Designing a minibinder against a Stomatobaculum GGDEF domain-containing protein

The binder covers a mostly helical surface of a GGDEF domain-containing protein from Stomatobaculum. Arginines and an exposed tyrosine lie toward one end, aromatic and small nonpolar side chains toward the other, and a short loop borders the patch.

Target sequence: MRRAAHADAFLKVKNRNAMEAHRRALMKRNAPRSVGVVYLDLNGLKQTNDRYGHKAGDRLLQRAVNFFAAYFPREHIYRAGGDEFVILESGLQEASFSARVRNLRKALKAHTAPQAAMGAAWRAREGLIQEALDEADAEMYRDKNGAGRFRGTKKQKQI

Starting binder sequence: MLTTREILATPIYVVATAIAEVDDAITDVRKETGDEEIVAELQEVKAELEGILARLQELYERA

Predicted complex (target, then binder):
Amino acid sequence: MRRAAHADAFLKVKNRNAMEAHRRALMKRNAPRSVGVVYLDLNGLKQTNDRYGHKAGDRLLQRAVNFFAAYFPREHIYRAGGDEFVILESGLQEASFSARVRNLRKALKAHTAPQAAMGAAWRAREGLIQEALDEADAEMYRDKNGAGRFRGTKKQKQI
Amino acid sequence: MLTTREILATPIYVVATAIAEVDDAITDVRKETGDEEIVAELQEVKAELEGILARLQELYERA
């Protein structure tokens, strides 16, 4: 039960189980309706939890979710892991999805924004949601390492 | 093109982050120095920032 006097204390984030159920439903239905995926990986959660406790880490998560929610509806945001979020959009045209992605990506580059890595992908059909998730995840991973290091801990590759 | 809510996202995040930094400072001052007079002053600063945040959130909700 929420306290009635706290307008700022709403953590309305769907969880990983909800995300997986949604993914499976989209794959089964496979309607000719688009899906857009944004993957986000928030920096600094472990350090905040370790130094200031889990309540402080929860507030960091809440601040980040509130920031993301300005760009995509909060009800489309899922917490996929401890510091990972996934946004699932259905029915948004590619140009409209891309514009929101550009706005969020540009905003996240500022030092005054949440420090997060980001990836995104769009598909024309619901059944392609796993492809979109995989592409967005891969782009997020590259963004996470893109601050001057694409091959950070990478071993030598054989051809 | 940015929406009003997208524009407000940054100042809201900045003020909310400042509140968190003041909380962290209160924790650190207590642990490292024990200066309870400074802690009391920082708690007042936090309360003022919370008022500012509430006003920004009201604007965001109307947008």

The binder has 63 residues in two helices, and the first helix makes most of the contacts. All structures and outcomes here are inferred from computer predictions, with nothing measured. Each step makes one or more replacements in the working design, the best binder so far, and is compared with it.

Step 1. The Met1→Asp, Ala16→Asp, Ala20→Asp form of the binder is predicted to grip the target more tightly, and becomes the working design. Ala16 only rested against the target's Arg63; Asp16 keeps that contact and adds a salt bridge to Arg59. Asp20 pairs with both arginines, and the binder's Thr17 now reaches Arg63, while position 1 loses its backbone hydrogen bond to the target's Asn103. Charge pairing is a plausible explanation, but the three replacements cannot be credited separately here.

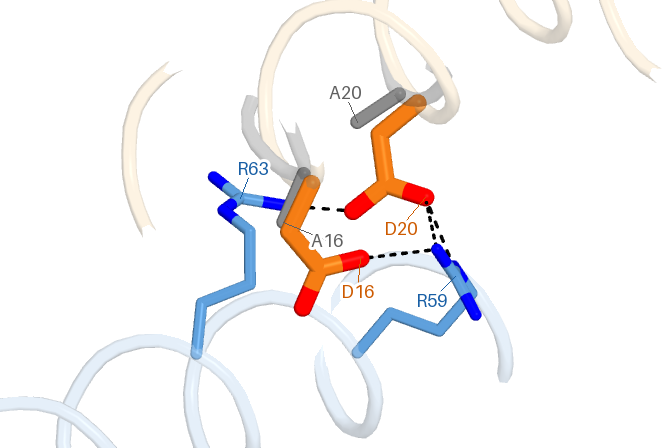
Ala20→Asp and Ala16→Asp beside Arg59 and Arg63, with old side chains in gray, new ones in orange and target residues in blue. These views use one predicted model apiece and draw its polar contacts as dashes; the discussion ignores those that don't recur across predictions.

Step 2. With Glu6→Asp and Thr10→Ser, this binder is predicted to grip the target far worse, and no reliable bound arrangement emerges. Glu6 lay against the target's Tyr71, while Thr10 only grazed Phe67 and Thr112. Both replacements remove a carbon, which may cost reach or helix stability.

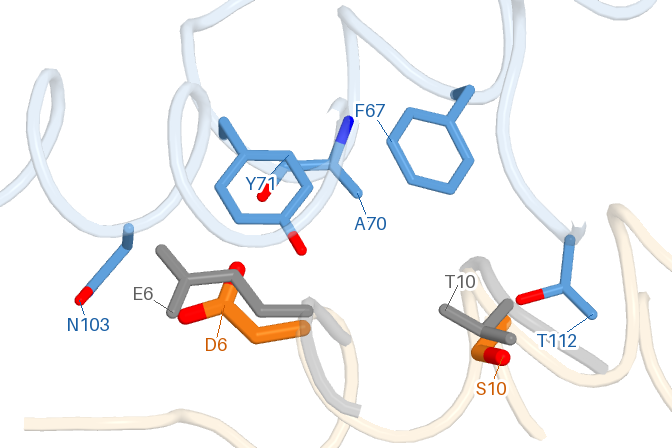
Glu6→Asp and Thr10→Ser overlaid on the earlier pose, near the target's Phe67, Tyr71 and Thr112.

Step 3. Introduce Val14→Phe and Asp20→Ser and what you get is a steep decline in predicted binding, with no dependable placement on the target. Val14 sat against Thr112 in the target's loop, where a phenyl ring may be too bulky. Serine also lacks the charge that paired Asp20 with Arg59 and Arg63, so the cause is unresolved.

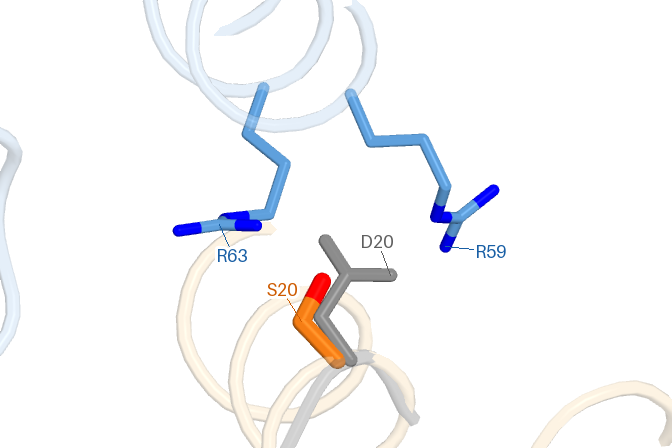
Asp20→Ser overlaid on the earlier pose, near the target's Arg59 and Arg63.

Step 4. The Glu6→Ile, Asp28→Leu variant is one to drop, with weaker predicted binding. Ile6 still lies against the target's Tyr71, but Leu28 finds no lasting partner, whereas Asp28 had a salt bridge to Arg51 and a hydrogen bond to Tyr52. The binder's Leu2 also loses Asn103, and Asp16 its bridge to Arg59. The missing polar bonds are the likeliest cause.

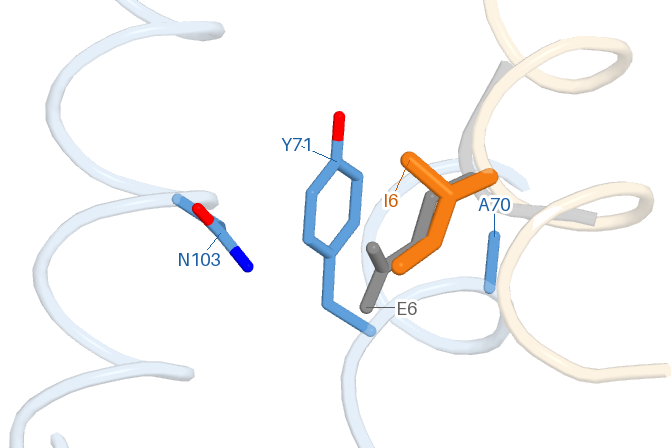
Glu6→Ile beside the target's Ala70, Tyr71 and Asn103.

Step 5. The Glu6→Val, Tyr13→Ala, Asp28→Asn form is predicted to grip far less tightly, and its position becomes uncertain. Tyr13 lay among the target's Arg63, Phe67, Thr112, Ala113 and Pro114, spanning helix and loop, which alanine's methyl group could hardly do. Asn28 also gives up the charge facing Arg51, and Val6 changes the contact with Tyr71, so the damage may be shared.

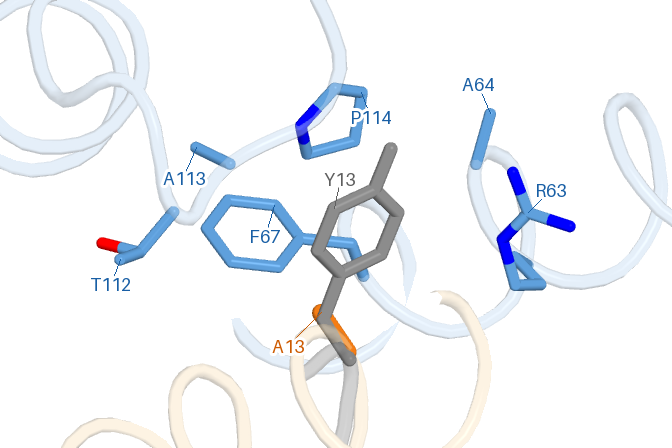
Tyr13→Ala overlaid on the earlier pose, among the target's Arg63, Phe67 and Pro114.

Step 6. With Tyr13→Gln and Asp16→Glu, the modelled grip is far worse and no bound arrangement is trustworthy. Glutamine offers no flat ring to the target's Phe67 and Pro114. Glutamate keeps the charge that paired with Arg59, though on a longer arm. Losing the ring is the more drastic change, but neither is tested alone.

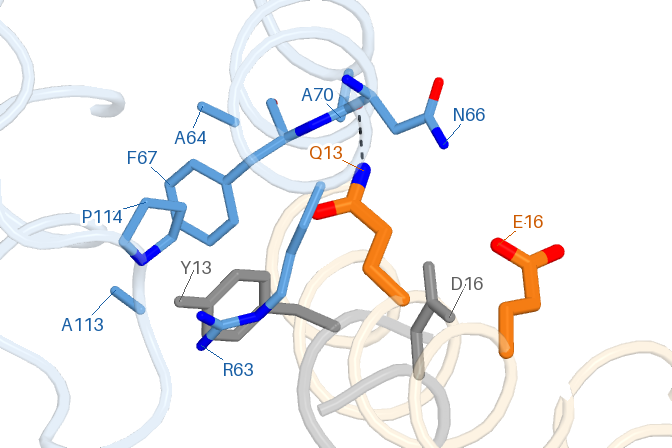
Tyr13→Gln and Asp16→Glu near the target's Arg63, Phe67 and Pro114.

Step 7. Introduce Glu6→Gln and Asp20→Ala and predicted binding improves, so both are carried forward. Gln6 keeps the contact with the target's Tyr71, settles against Ala70 and hydrogen-bonds to its backbone. An amide can donate a hydrogen bond to a backbone carbonyl, which a charged carboxylate cannot. The gain comes even though Ala20 gives up both salt bridges and Thr17 no longer rests on Arg63.

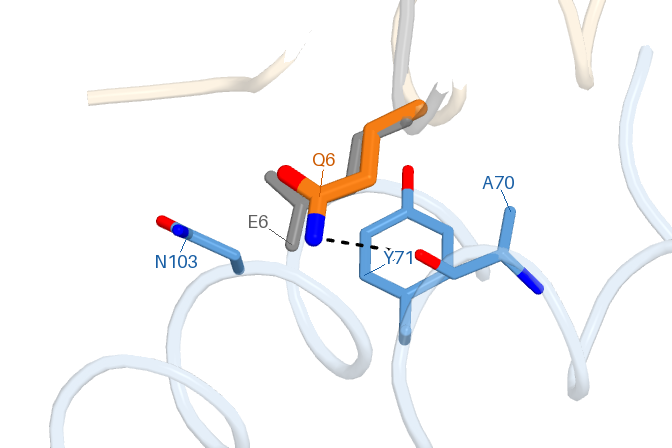
Glu6→Gln beside the target's Ala70, Tyr71 and Asn103.

Step 8. The Ala20→Asp variant is set aside, as it is predicted to bind worse. It restores the salt bridges to the target's Arg59 and Arg63, along with the Thr17 contact, so the contacts do not explain the result. Aspartate forms helices less readily than alanine, and here it would sit one turn from the like charge of Asp16. Those costs may outweigh the bridges, which suggests that step 1 gained from its other replacements.

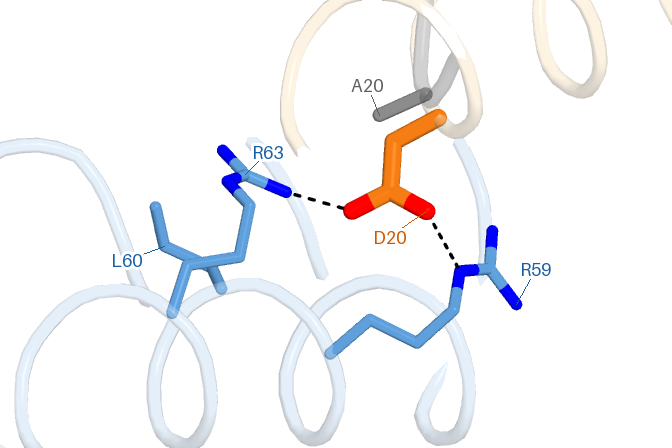
Ala20→Asp beside the target's Arg59, Leu60 and Arg63.

Step 9. The Arg5→Trp, Ala9→Ile, Val14→Gln form is expected to grip far less tightly, and the prediction cannot place it with confidence. Arg5 only brushed the target's Ala70, but Ala9 sat against Phe67 and Val14 against Thr112. A branched isoleucine may crowd Phe67, and glutamine brings a longer, polar group to the loop.

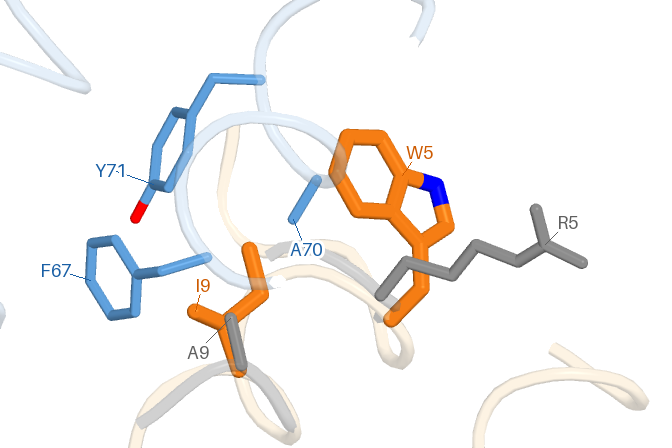
Arg5→Trp and Ala9→Ile overlaid on the earlier pose, near the target's Phe67, Ala70 and Tyr71.

Step 10. With Gln6→Met and Asp24→Phe, this binder is predicted to grip about the same, and the working design stands. Met6 touches the target's Tyr71 and Asn103 but loses the hydrogen bond to Ala70, and Leu2 slips off Asn103. Phe24 keeps the contact with Tyr52 and adds Ala56. A loss at one end may cancel a gain at the other, or both replacements may matter little.

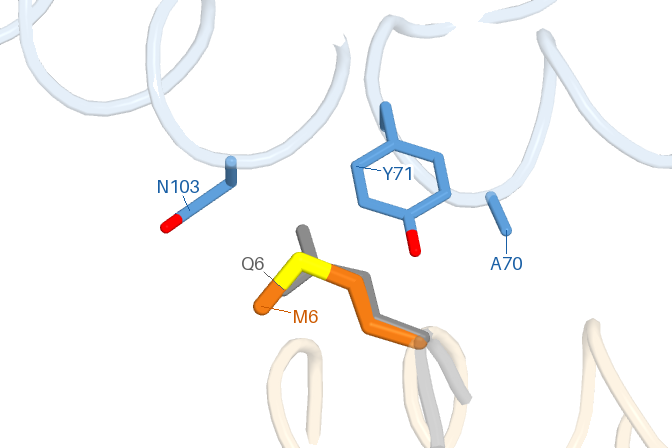
Gln6→Met beside the target's Ala70, Tyr71 and Asn103.

Step 11. Introduce Asp24→Tyr and what you get is an improvement in predicted binding, making this the working design. Old and new side chains both lie against the target's Tyr52, so no new partner accounts for the gain. An aromatic ring probably covers that tyrosine better than a small carboxylate does, which would fit the idea of offsetting effects in step 10.

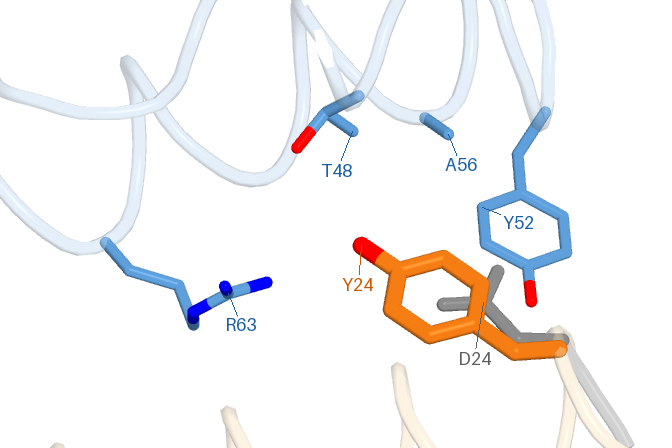
Asp24→Tyr near the target's Thr48, Tyr52 and Ala56.

Step 12. The Gln6→Tyr, Asp16→Trp variant is discarded, with far weaker predicted binding and no convincing fit. Gln6 supplied the hydrogen bond to the target's Ala70, and Asp16 the salt bridge to Arg59. Large rings are unlikely to reproduce either bond, and may also crowd the interface.

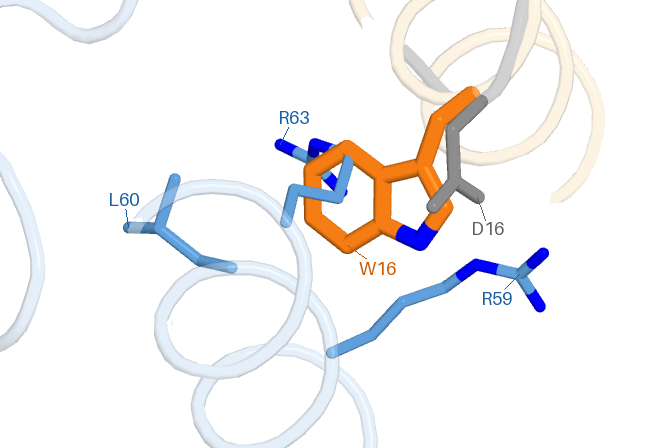
Asp16→Trp overlaid on the earlier pose, near the target's Arg59 and Arg63.

Step 13. The Tyr60→His form is predicted to grip less tightly and is not kept. Tyr60, on the binder's second helix, rests against the target's Ala70, which histidine scarcely reaches. The smaller, more polar ring seems a poorer cover for this nonpolar spot.

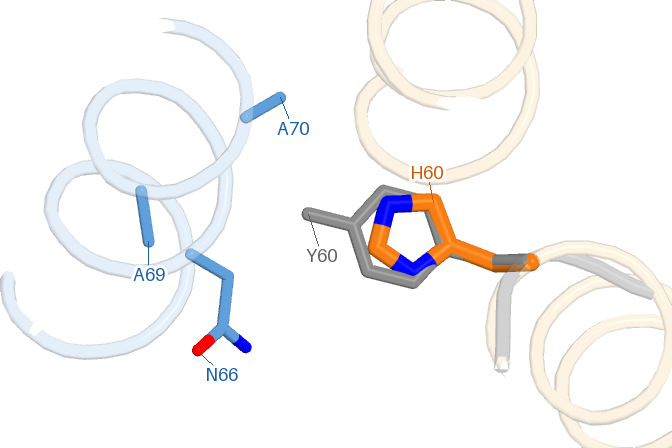
Tyr60→His near the target's Asn66, Ala69 and Ala70.

Step 14. With Tyr13→His, the modelled grip is worse, so tyrosine stays. Histidine still meets the target's Arg63, Phe67, Ala113 and Pro114 but misses Thr112, and the binder's Leu2 loses Asn103. A smaller ring apparently fills this site only in part. As a lone replacement, it shows directly that the prediction depends on the side chain at position 13.

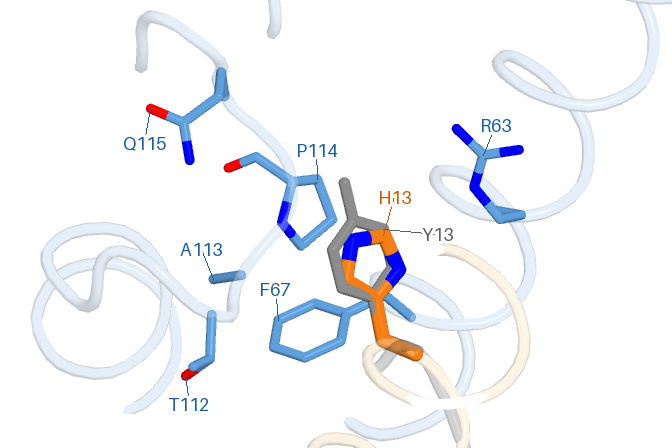
Tyr13→His among the target's Arg63, Phe67, Thr112 and Pro114.

Step 15. Introduce Leu2→Ile, Ala9→Glu and Thr17→Arg and predicted binding falls sharply, leaving no credible arrangement. Leu2 lay against the target's Asn103 and Ala9 against Phe67, while Thr17 hydrogen-bonds to Arg63 in the working design. Arg17 would bring positive charge toward that arginine, and Glu9 negative charge to a nonpolar contact. Either could be harmful.

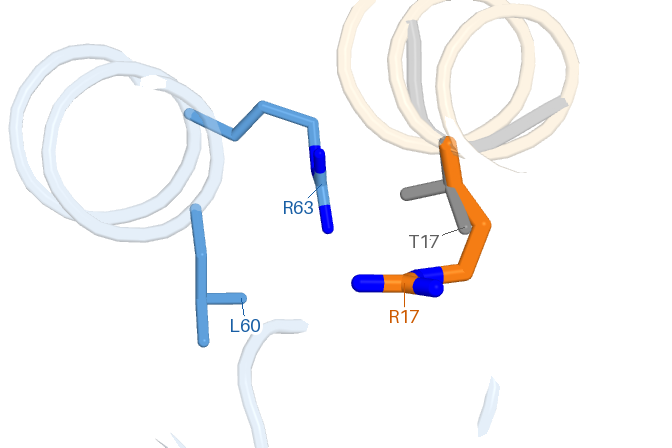
Thr17→Arg overlaid on the earlier pose, near the target's Leu60 and Arg63.

Step 16. The Asp16→His variant is another one to drop, as it is predicted to bind far worse. His16 still rests on the target's Arg63, but the salt bridge to Arg59 is gone, as is the contact between Leu2 and Asn103. So large a loss from one replacement suggests that the negative charge matters here, and supports Asp16 as a source of the gain in step 1.

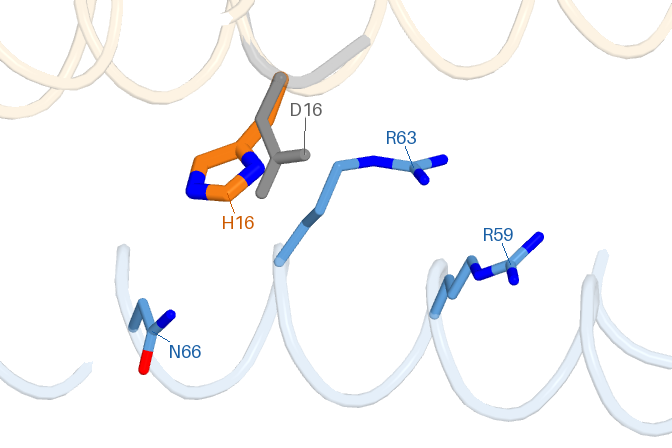
Asp16→His beside the target's Arg59, Arg63 and Asn66.

Step 17. The Ala9→Lys, Tyr13→His, Asp16→Pro form is expected to grip far less tightly, with no well-defined position. His13 is already unfavorable alone. Proline removes the bridge to the target's Arg59 and tends to break a helix, while lysine puts a long, charged chain where alanine met Phe67.

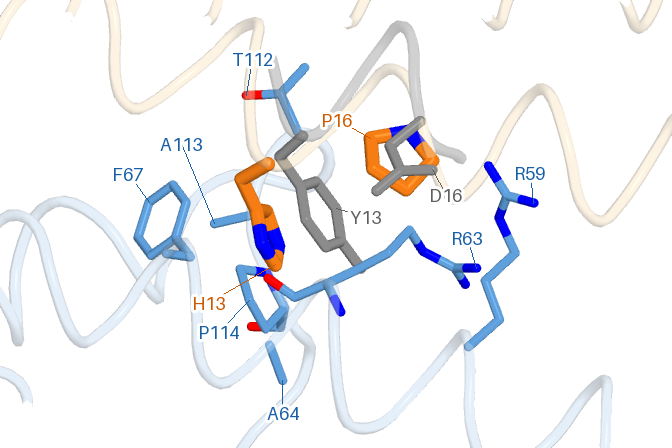
Tyr13→His and Asp16→Pro overlaid on the earlier pose, near the target's Arg59, Arg63 and Phe67.

Step 18. With Tyr13→Met, Ile19→Gln and Tyr24→Phe, the predicted grip is far worse and the placement unreliable. Ile19 lay against the target's Arg59, and Tyr24 against Tyr52. Because Phe24 was compatible with a bound arrangement in step 10, suspicion falls more on the lost ring at position 13 or the polar side chain at 19.

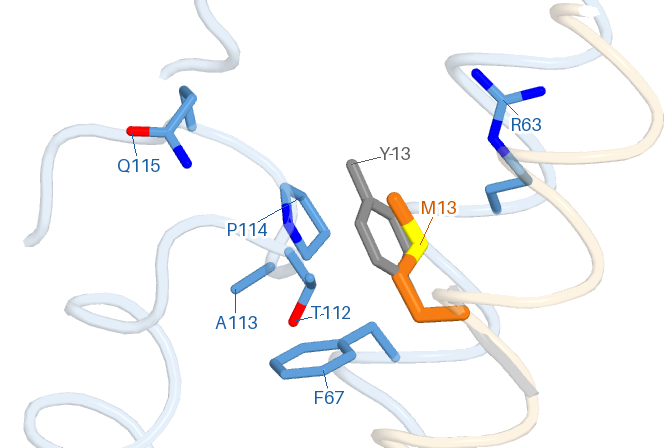
Tyr13→Met overlaid on the earlier pose, among the target's Arg63, Phe67 and Pro114.

Step 19. Introduce Tyr13→Glu, Thr17→Asn and Tyr60→Phe and what you get is a large decline in predicted binding, again without a secure fit. Glutamate might pair with the target's Arg63, but is a poor match for Phe67 and Pro114. Asn17 may disturb the hydrogen bond to Arg63, while Phe60 removes only a hydroxyl from the ring that met Ala70. Position 13 is the likeliest cause, though it is not isolated.

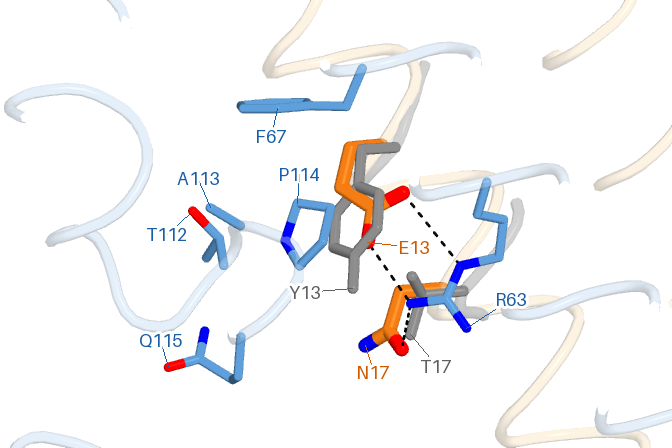
Tyr13→Glu and Thr17→Asn near the target's Arg63, Phe67 and Pro114.

The best design overall comes from step 11. It differs from the start by Met1→Asp, Glu6→Gln, Ala16→Asp and Asp24→Tyr, has a confidently modelled interface, and is predicted to bind far better.

Final binder sequence: DLTTRQILATPIYVVDTAIAEVDYAITDVRKETGDEEIVAELQEVKAELEGILARLQELYERA

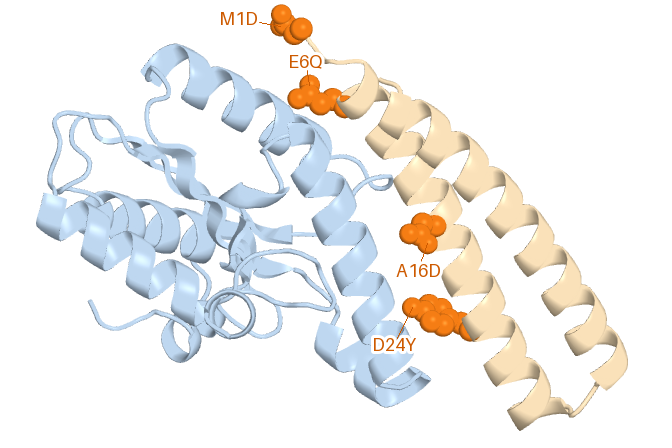
The whole final complex, with the target in pale blue, the binder in pale orange and side chains that differ from the start as orange spheres.

For this target, the predictions favor a helix with tyrosine at binder position 13, between the target's Phe67 and its loop, and aspartate at 16, facing Arg59. They also favor tyrosine at 24 against the target's Tyr52 and at 60 against Ala70, and prefer alanine to aspartate at 20. Single replacements support each of these choices.

Evidence from combined replacements is less direct. It favors binder Gln6 for the backbone of the target's Ala70, Asp28 for Arg51 and Tyr52, compact Ala9 and Val14 against Phe67 and Thr112, and Thr17 beside Arg63. The predictions discourage losing the ring at 13 or the charge at 16, and probably adding bulk at 9 or 14. Nor do they reward every salt bridge: a second aspartate beside the target's Arg59 and Arg63 pairs with both and still lowers predicted binding.